Interviewer: The target is a STAS domain-containing protein from a Calditrichota bacterium: MEYRSEVKDGILHIHISGNIIFEETADFSRYLDSLLTEEFSAAVLNFSGVTGITSSAIGAVIDFHQKLTAKGRTMRIEGMSEKAYSVFKYFKLDQLFPIER

The starting binder is a nanobody: QVQLVESGGGLVQAGDSLRLSCAASGRTSDISEVAWFRQAPGKEREFVAAILLRSGYTYYADSVRGRFTISKDNAKNTVNLRMNSLKSEDTAIYYCAATPRGVFVYSYRPSEYDYWGQGTQVTVSS

Modelled complex:
């Protein structure tokens, strides 16, 4: 797994690449949490490099959204594959934050 | 512009500990992440450890996890690599590298890092 994030104009852009399997979810969650100390009003998670995602990784995304919301920040996802989008929509996560394919 | 200078290298025996330091000077507010890389003779530079300077988040290569610790010393404006239980396989030139302000990576690739020091030699005899 590789992650690259950049803060530009108050927006945190998070680019995620690879297959987020169960063993990597703790590292994924800790990386996301490490960015909360940075200065931004909104986060955009770019999933265009994601080749697979587990239910534990989806939980990490939900948890990150809750932490952002607790600080008055917003979150959205972009670049999501059709397969991943179908899973997120099945669990109605598109009602929690915007998801763009 | 940011300048990175490594120090603390030397000759040690297998099983010993050693502490490397990476001193940052110039516009040090212009970096967000520091990593250590190493290069053994005839090999490519390989990732060792990284620290996100503001959050203190750290990550490690599997080969050093549990033996090496990366940390920041804000008073001295240095990033340190404490290397315990050294092995002959740890013999290399050790480099520190950094990302520009606002850039945060989780990656083993040298190409993700913009600023580089000149390196310090670590030699572990068996």

How does it sit on the target?

Designer: Its CDR3 loop runs along the target's first strand. Numbering sequentially along each chain, binder G102, F104 and Y106 form backbone hydrogen bonds with target V7, S5 and Y3. Binder R109 and E112 add salt bridges to target E2 and R4, while CDR2 rests on the neighbouring helix around target R30, Y31 and S34. All these structures, and the effects of every edit, come from computation and not from experiment.

Interviewer: Does V to L at position 103 make this a better binder?

Designer: No, a far worse one by prediction. Binder V103 lies against target E6, and with leucine the complex has no reliable pose. Valine's branching close to the backbone favors an extended strand, which may matter between two residues that pair with the target.

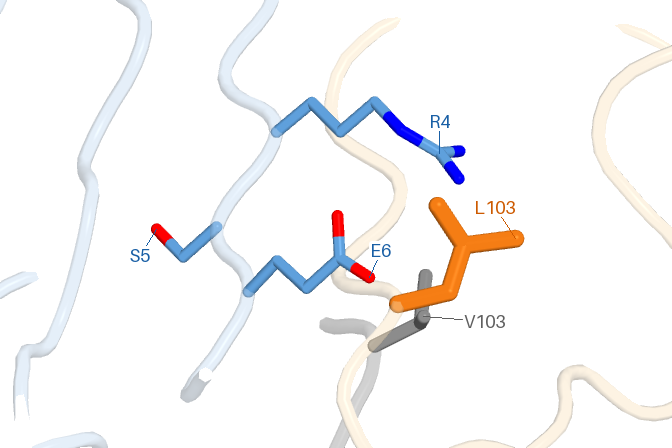
V to L at binder position 103, overlaid on the earlier pose near target R4, S5 and E6, with the old side chain gray, the new one orange and target residues blue. The close-ups each come from a single predicted structure, whose polar contacts are dashed; only those that persist from model to model count as bonds in the text.

Interviewer: Rate R to T at position 54: helps, hurts or neutral?

Designer: It hurts badly in the prediction. Binder R54, in CDR2, hydrogen bonds to the backbone of target T37, leans on E38 and forms a salt bridge with E39. The threonine candidate cannot be placed with confidence, perhaps because a short, neutral side chain cannot engage that acidic patch.

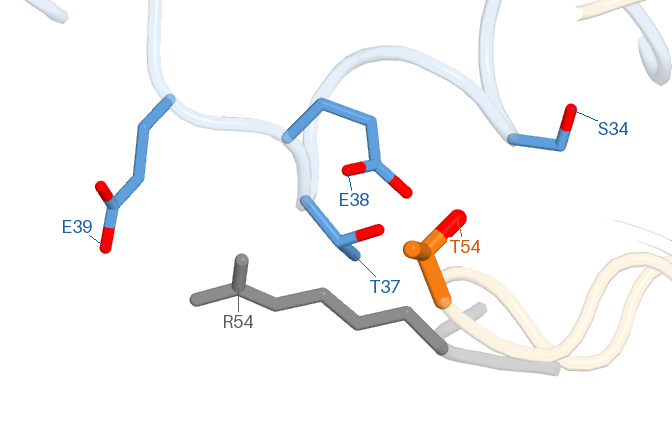
R to T at binder position 54, overlaid on the earlier pose near target S34, T37, E38 and E39.

Interviewer: Give a verdict on Y to F at position 57: tighter, looser or the same binding?

Designer: Predicted tighter, and this candidate becomes the running best. Binder F57 covers target R30, Y31 and S34 just as the tyrosine does, so the hydroxyl appears dispensable. Elsewhere, the backbone of binder T58 gains a hydrogen bond to target R30, and binder Y106 settles against target D27. The plain ring may let the binder seat a little more closely.

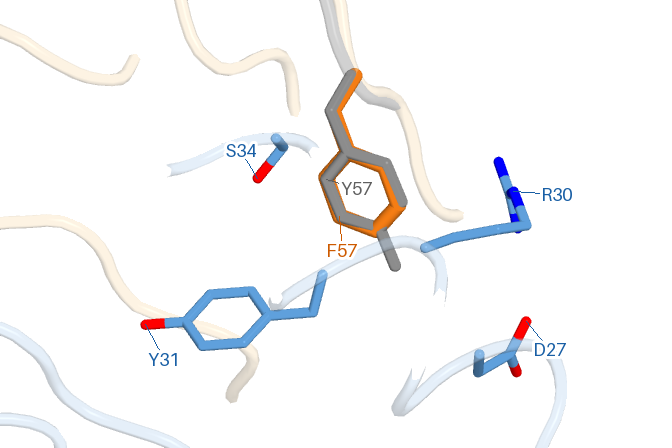
Y to F at binder position 57, with target D27, R30, Y31 and S34.

Interviewer: With F57 carried forward, is S to K at position 107 a help, a hindrance or neither?

Designer: A large hindrance, as modelled. Binder S107 sits against target E2, whereas lysine finds no lasting contact despite its complementary charge. Binder R109 also stops packing against E2, and binder F57 trades target Y31 for D33. The long side chain seems to disturb the fit well beyond its own site.

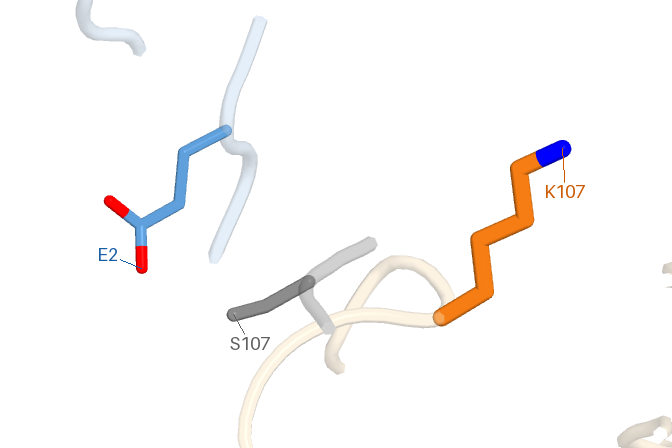
S to K at binder position 107, with target E2.

Interviewer: Does R to L at position 54 improve the binder?

Designer: No, it is predicted to be much worse. The arginine's links to target T37, E38 and E39 give way to an uncertain pose. Leucine offers more nonpolar surface than threonine, but neither has the reach or positive charge that this spot appears to favor.

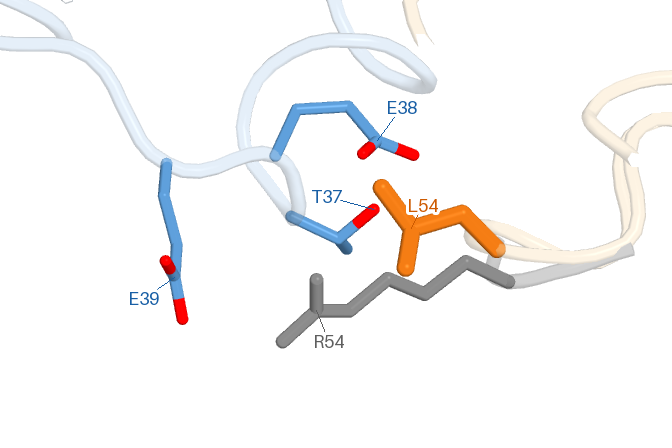
R to L at binder position 54, overlaid on the earlier pose near target T37, E38 and E39.

Interviewer: How do you rate L to W at position 52 together with F to L at position 104?

Designer: The pair hurts heavily, by computation. Binder L52 only grazes target S34, while binder F104 contacts target S5, Y31, L35 and E38, bridging strand and helix. With both replaced, no dependable pose emerges, and this candidate alone cannot show which edit is responsible.

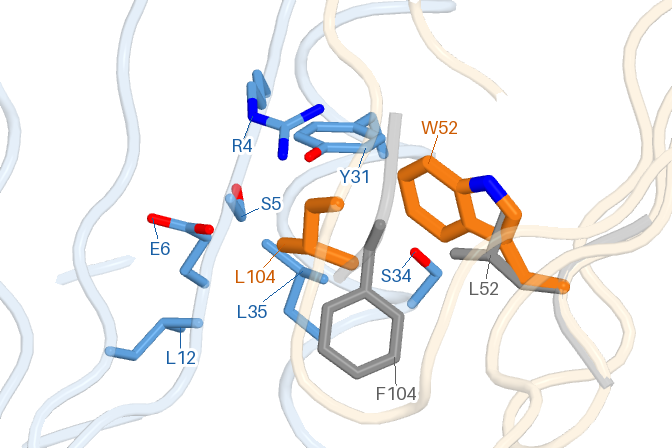
L to W at binder position 52 and F to L at 104, overlaid on the earlier pose near target R4, S5, E6, Y31, S34 and L35.

Interviewer: What is the verdict on Y to D at position 106?

Designer: Far looser, in the prediction. Besides its backbone pairing with target Y3, binder Y106 lies against target Y3, D27 and Y31 and hydrogen bonds to D27. The aspartate candidate has no trustworthy placement. It removes a ring from between two target tyrosines and brings negative charge toward D27, and either could explain the loss.

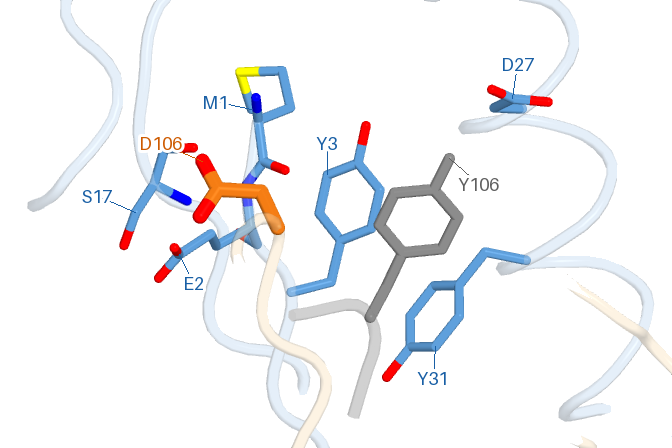
Y to D at binder position 106, overlaid on the earlier pose near target Y3, D27 and Y31.

Interviewer: Would you call G to H at position 102 a help or a hindrance?

Designer: A major predicted hindrance. Binder G102 bonds to target V7 backbone to backbone, and with histidine the binding arrangement becomes uncertain. Glycine takes little room and allows backbone angles that other residues resist, so the loop may depend on it here.

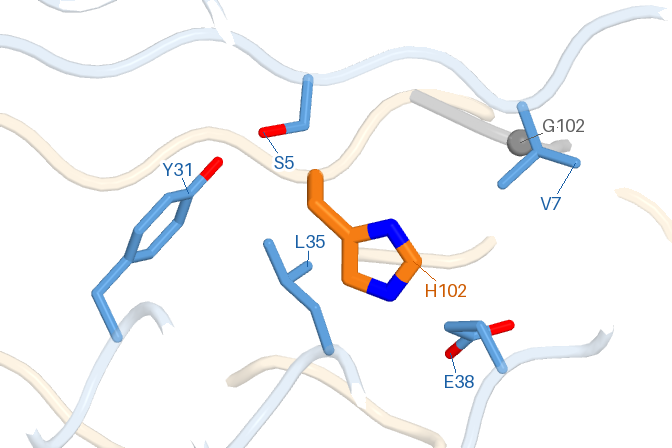
G to H at binder position 102, overlaid on the earlier pose near target S5, V7, L35 and E38.

Interviewer: Does V to F at position 105 make a better binder?

Designer: No, a much worse one as computed. Binder V105 rests against target R4, but the phenylalanine candidate yields no convincing complex. An aromatic ring can stack on arginine in principle, yet within this paired strand the compact valine probably fits more easily.

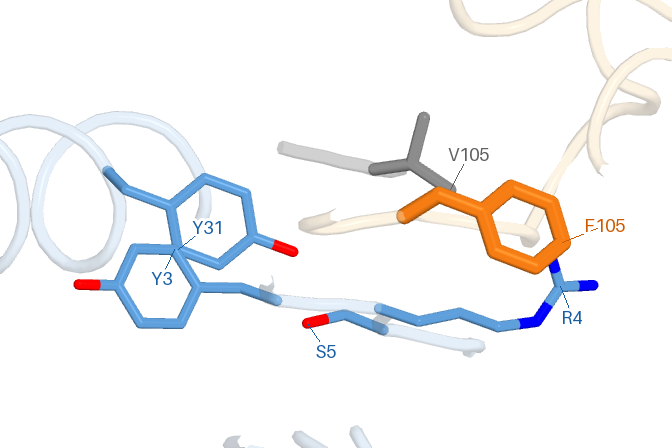
V to F at binder position 105, overlaid on the earlier pose near target Y3, R4 and S5.

Interviewer: Rate F to L at position 104 on its own.

Designer: It is predicted to hurt severely. The phenylalanine packs against target S5, L35 and E38, and leucine leaves the pose in doubt. Being hydrophobic is apparently not enough, and the broad, flat ring may be needed to fill the space. This edit could account for the earlier pair's result, so tryptophan at 52 remains unjudged.

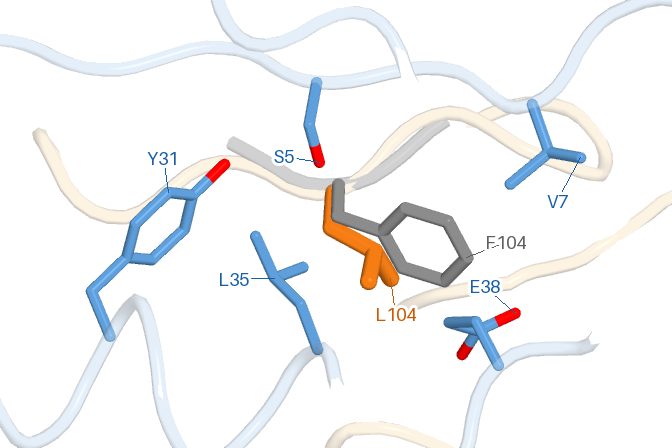
F to L at binder position 104, with target S5, V7, Y31, L35 and E38.

Interviewer: And F to S at position 104: tighter, looser or the same?

Designer: Much looser by prediction, again without a reliable pose. Serine keeps the backbone groups that bond to target S5 and Y31, but offers almost nothing to cover L35. Both replacements suggest that the ring helps hold this stretch of the binder in place.

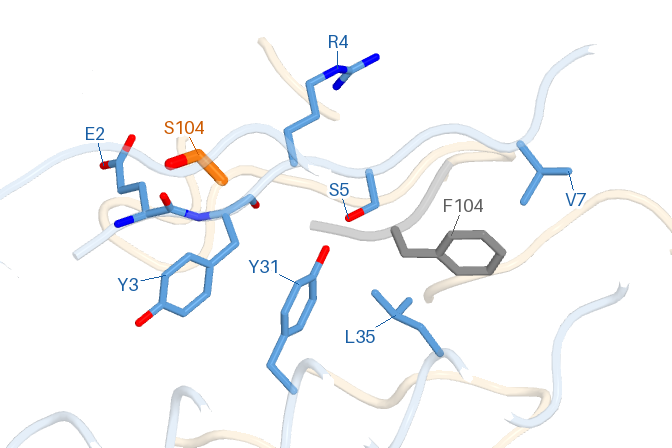
F to S at binder position 104, overlaid on the earlier pose near target S5, V7, Y31 and L35.

Interviewer: Is S to D at position 107 a help, a hindrance or neither?

Designer: A serious hindrance in the model. The serine touches target E2, while the aspartate candidate cannot be positioned confidently. Repulsion from E2 may contribute, but positively charged lysine also fares poorly, so the broader inference is that this site prefers something small and neutral.

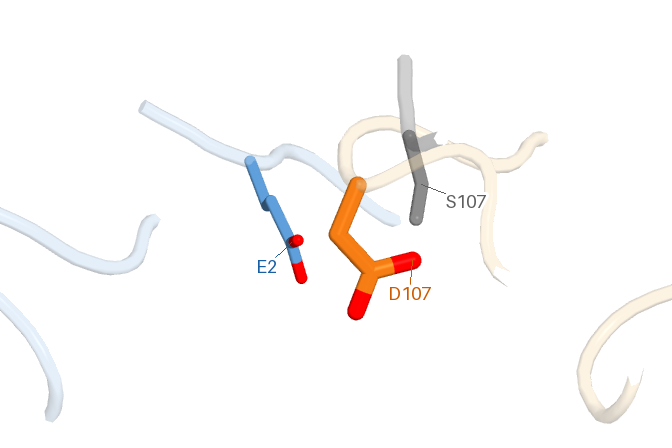
S to D at binder position 107, overlaid on the earlier pose near target E2.

Interviewer: Do S to I at position 55 and G to F at position 102 together improve the binder?

Designer: No, the predicted result is far worse. Binder S55 sits against target S34 and binder G102 pairs with target V7, and enlarging both leaves no settled pose. That agrees with the histidine result at 102, although the two edits cannot be separated here.

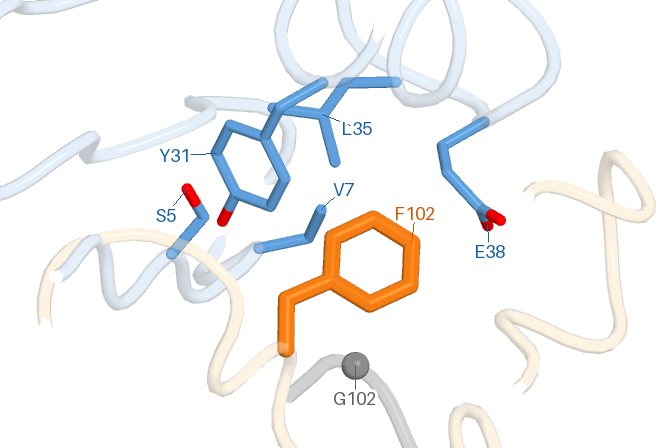
G to F at binder position 102, overlaid on the earlier pose near target S5, V7, L35 and E38.

Interviewer: Rate E to W at position 112.

Designer: It helps, by prediction, and this candidate is the new running best. Binder E112 has a salt bridge with target R4, and tryptophan exchanges that for packing against both R4 and E2. Exposed salt bridges are often worth little because water competes for the charges. A broad ring covering two long side chains plausibly offers more.

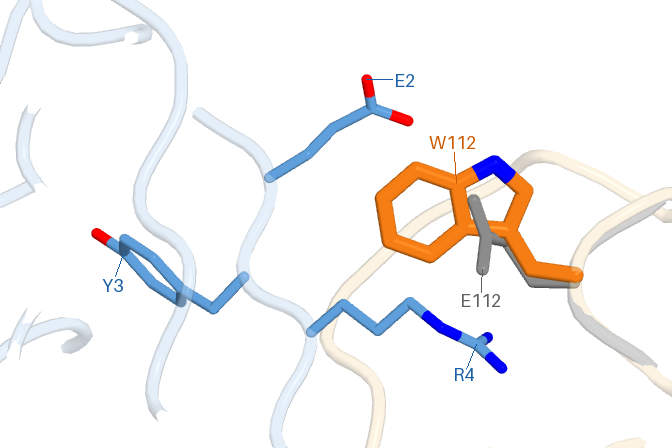
E to W at binder position 112, with target E2, Y3 and R4.

Interviewer: With F57 and W112 in place, what is the verdict on Y to T at position 108 plus R to I at position 109?

Designer: Far looser, as modelled. Binder Y108 only brushes target E2, and threonine makes no consistent contact. Binder R109 both lies against E2 and forms a salt bridge with it, whereas isoleucine hardly reaches it. Losing the arginine is the more obvious suspect, but either edit could contribute.

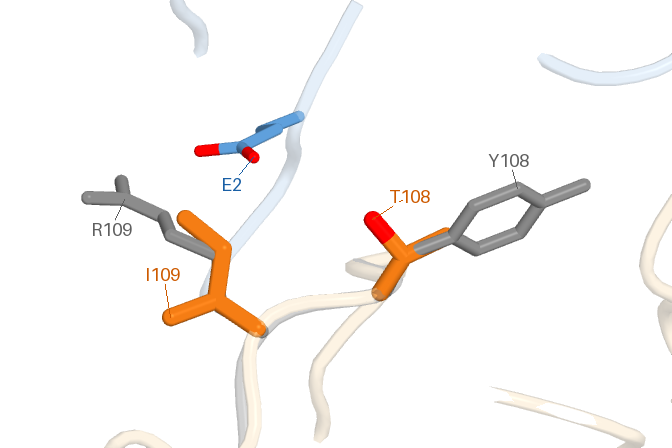
Y to T at binder position 108 and R to I at 109, with target E2.

Interviewer: Is S to L at position 55 a help or a hindrance?

Designer: A large predicted hindrance. The serine lies against target S34 on the helix, and with leucine no dependable complex emerges. There may be too little room for a bulky hydrophobic group, which would also fit the earlier candidate carrying isoleucine here.

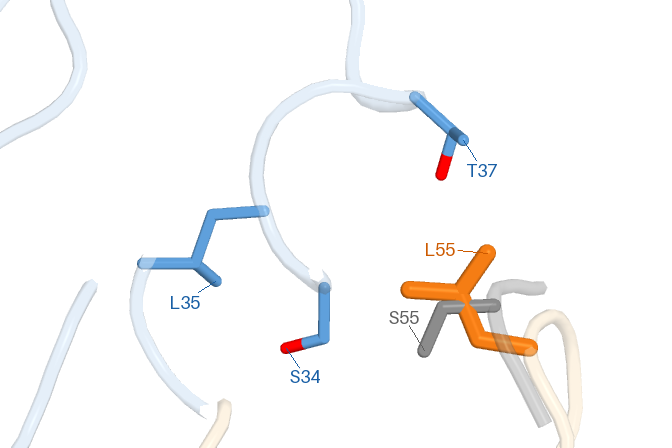
S to L at binder position 55, with target S34, L35 and T37.

Interviewer: Do L to F at position 52 and T to I at position 58 make this a better binder?

Designer: Yes, they are predicted to, and the candidate becomes the running best. Binder L52 skims target S34 and L35, while F52 lies against Y31 and S34. Neither threonine nor isoleucine at 58 holds a steady contact at this stage. The ring's fuller coverage of the helix is a plausible reason, though neither edit is tested alone. The gain comes even though binder R54 stops packing against target T37 and E38, and binder F104 against target S5.

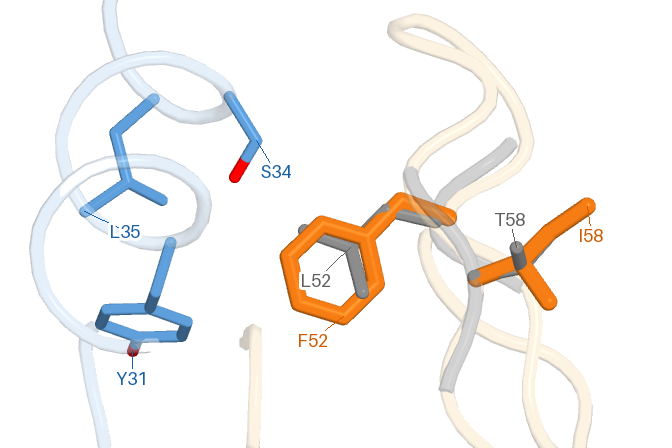
L to F at binder position 52 and T to I at 58, with target Y31, S34 and L35.

Interviewer: With those two carried forward as well, how do you rate R to P at position 109?

Designer: It hurts greatly in the prediction. The arginine's packing and salt bridge with target E2 give way to an unresolved pose. Proline removes the charge and constrains the backbone, and either may matter. Together with the isoleucine candidate, this suggests keeping arginine.

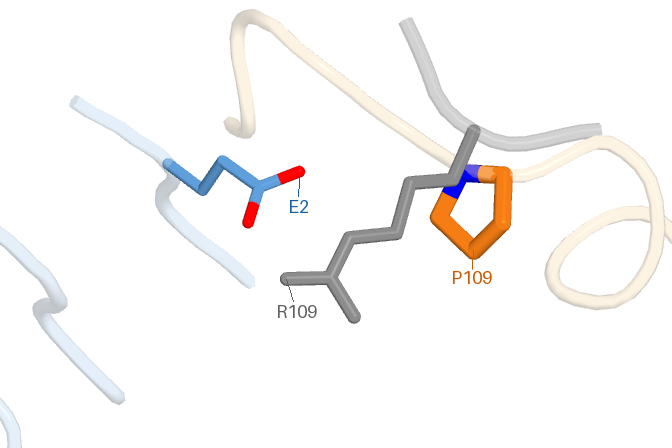
R to P at binder position 109, overlaid on the earlier pose near target E2.

Interviewer: Which design is best overall?

Designer: The one with F52, F57, I58 and W112, which has a confident modelled interface and is predicted to be far better than the start. Its sequence is: QVQLVESGGGLVQAGDSLRLSCAASGRTSDISEVAWFRQAPGKEREFVAAIFLRSGFIYYADSVRGRFTISKDNAKNTVNLRMNSLKSEDTAIYYCAATPRGVFVYSYRPSWYDYWGQGTQVTVSS

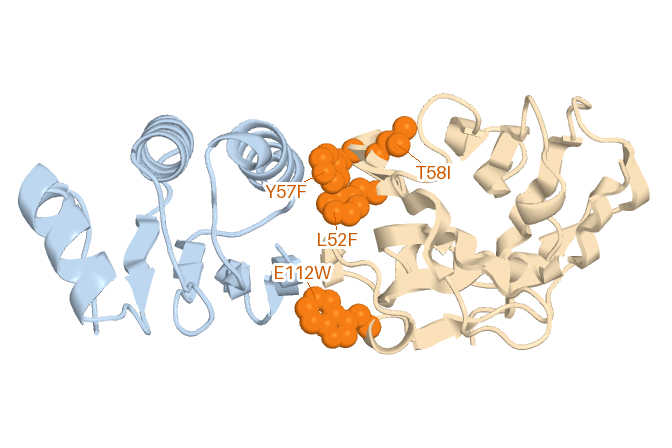
The whole final complex, with the target pale blue, the binder pale orange and the side chains that differ from the start as orange spheres.

Interviewer: What does this target want from a binder?

Designer: The predictions favor a CDR3 that pairs with the target's first strand through binder positions 102, 104 and 106. That stretch does best with glycine at 102, compact valines at 103 and 105, phenylalanine at 104 against target L35, and tyrosine at 106 among target Y3, D27 and Y31. Target E2 is best met by a small, neutral serine at 107 and arginine at 109.

Aromatic rings are favored on either side: tryptophan at 112 over target E2 and R4, and phenylalanine at 57 on the helix. Phenylalanine at 52 looks useful too, though it is only seen alongside isoleucine at 58. Serine suits 55, and arginine is the safer choice at 54, although its lack of steady contacts in the best design leaves its role uncertain.

The predictions argue against added bulk at 55, 102, 103 or 105, either charge at 107, and giving up the rings at 104 and 106.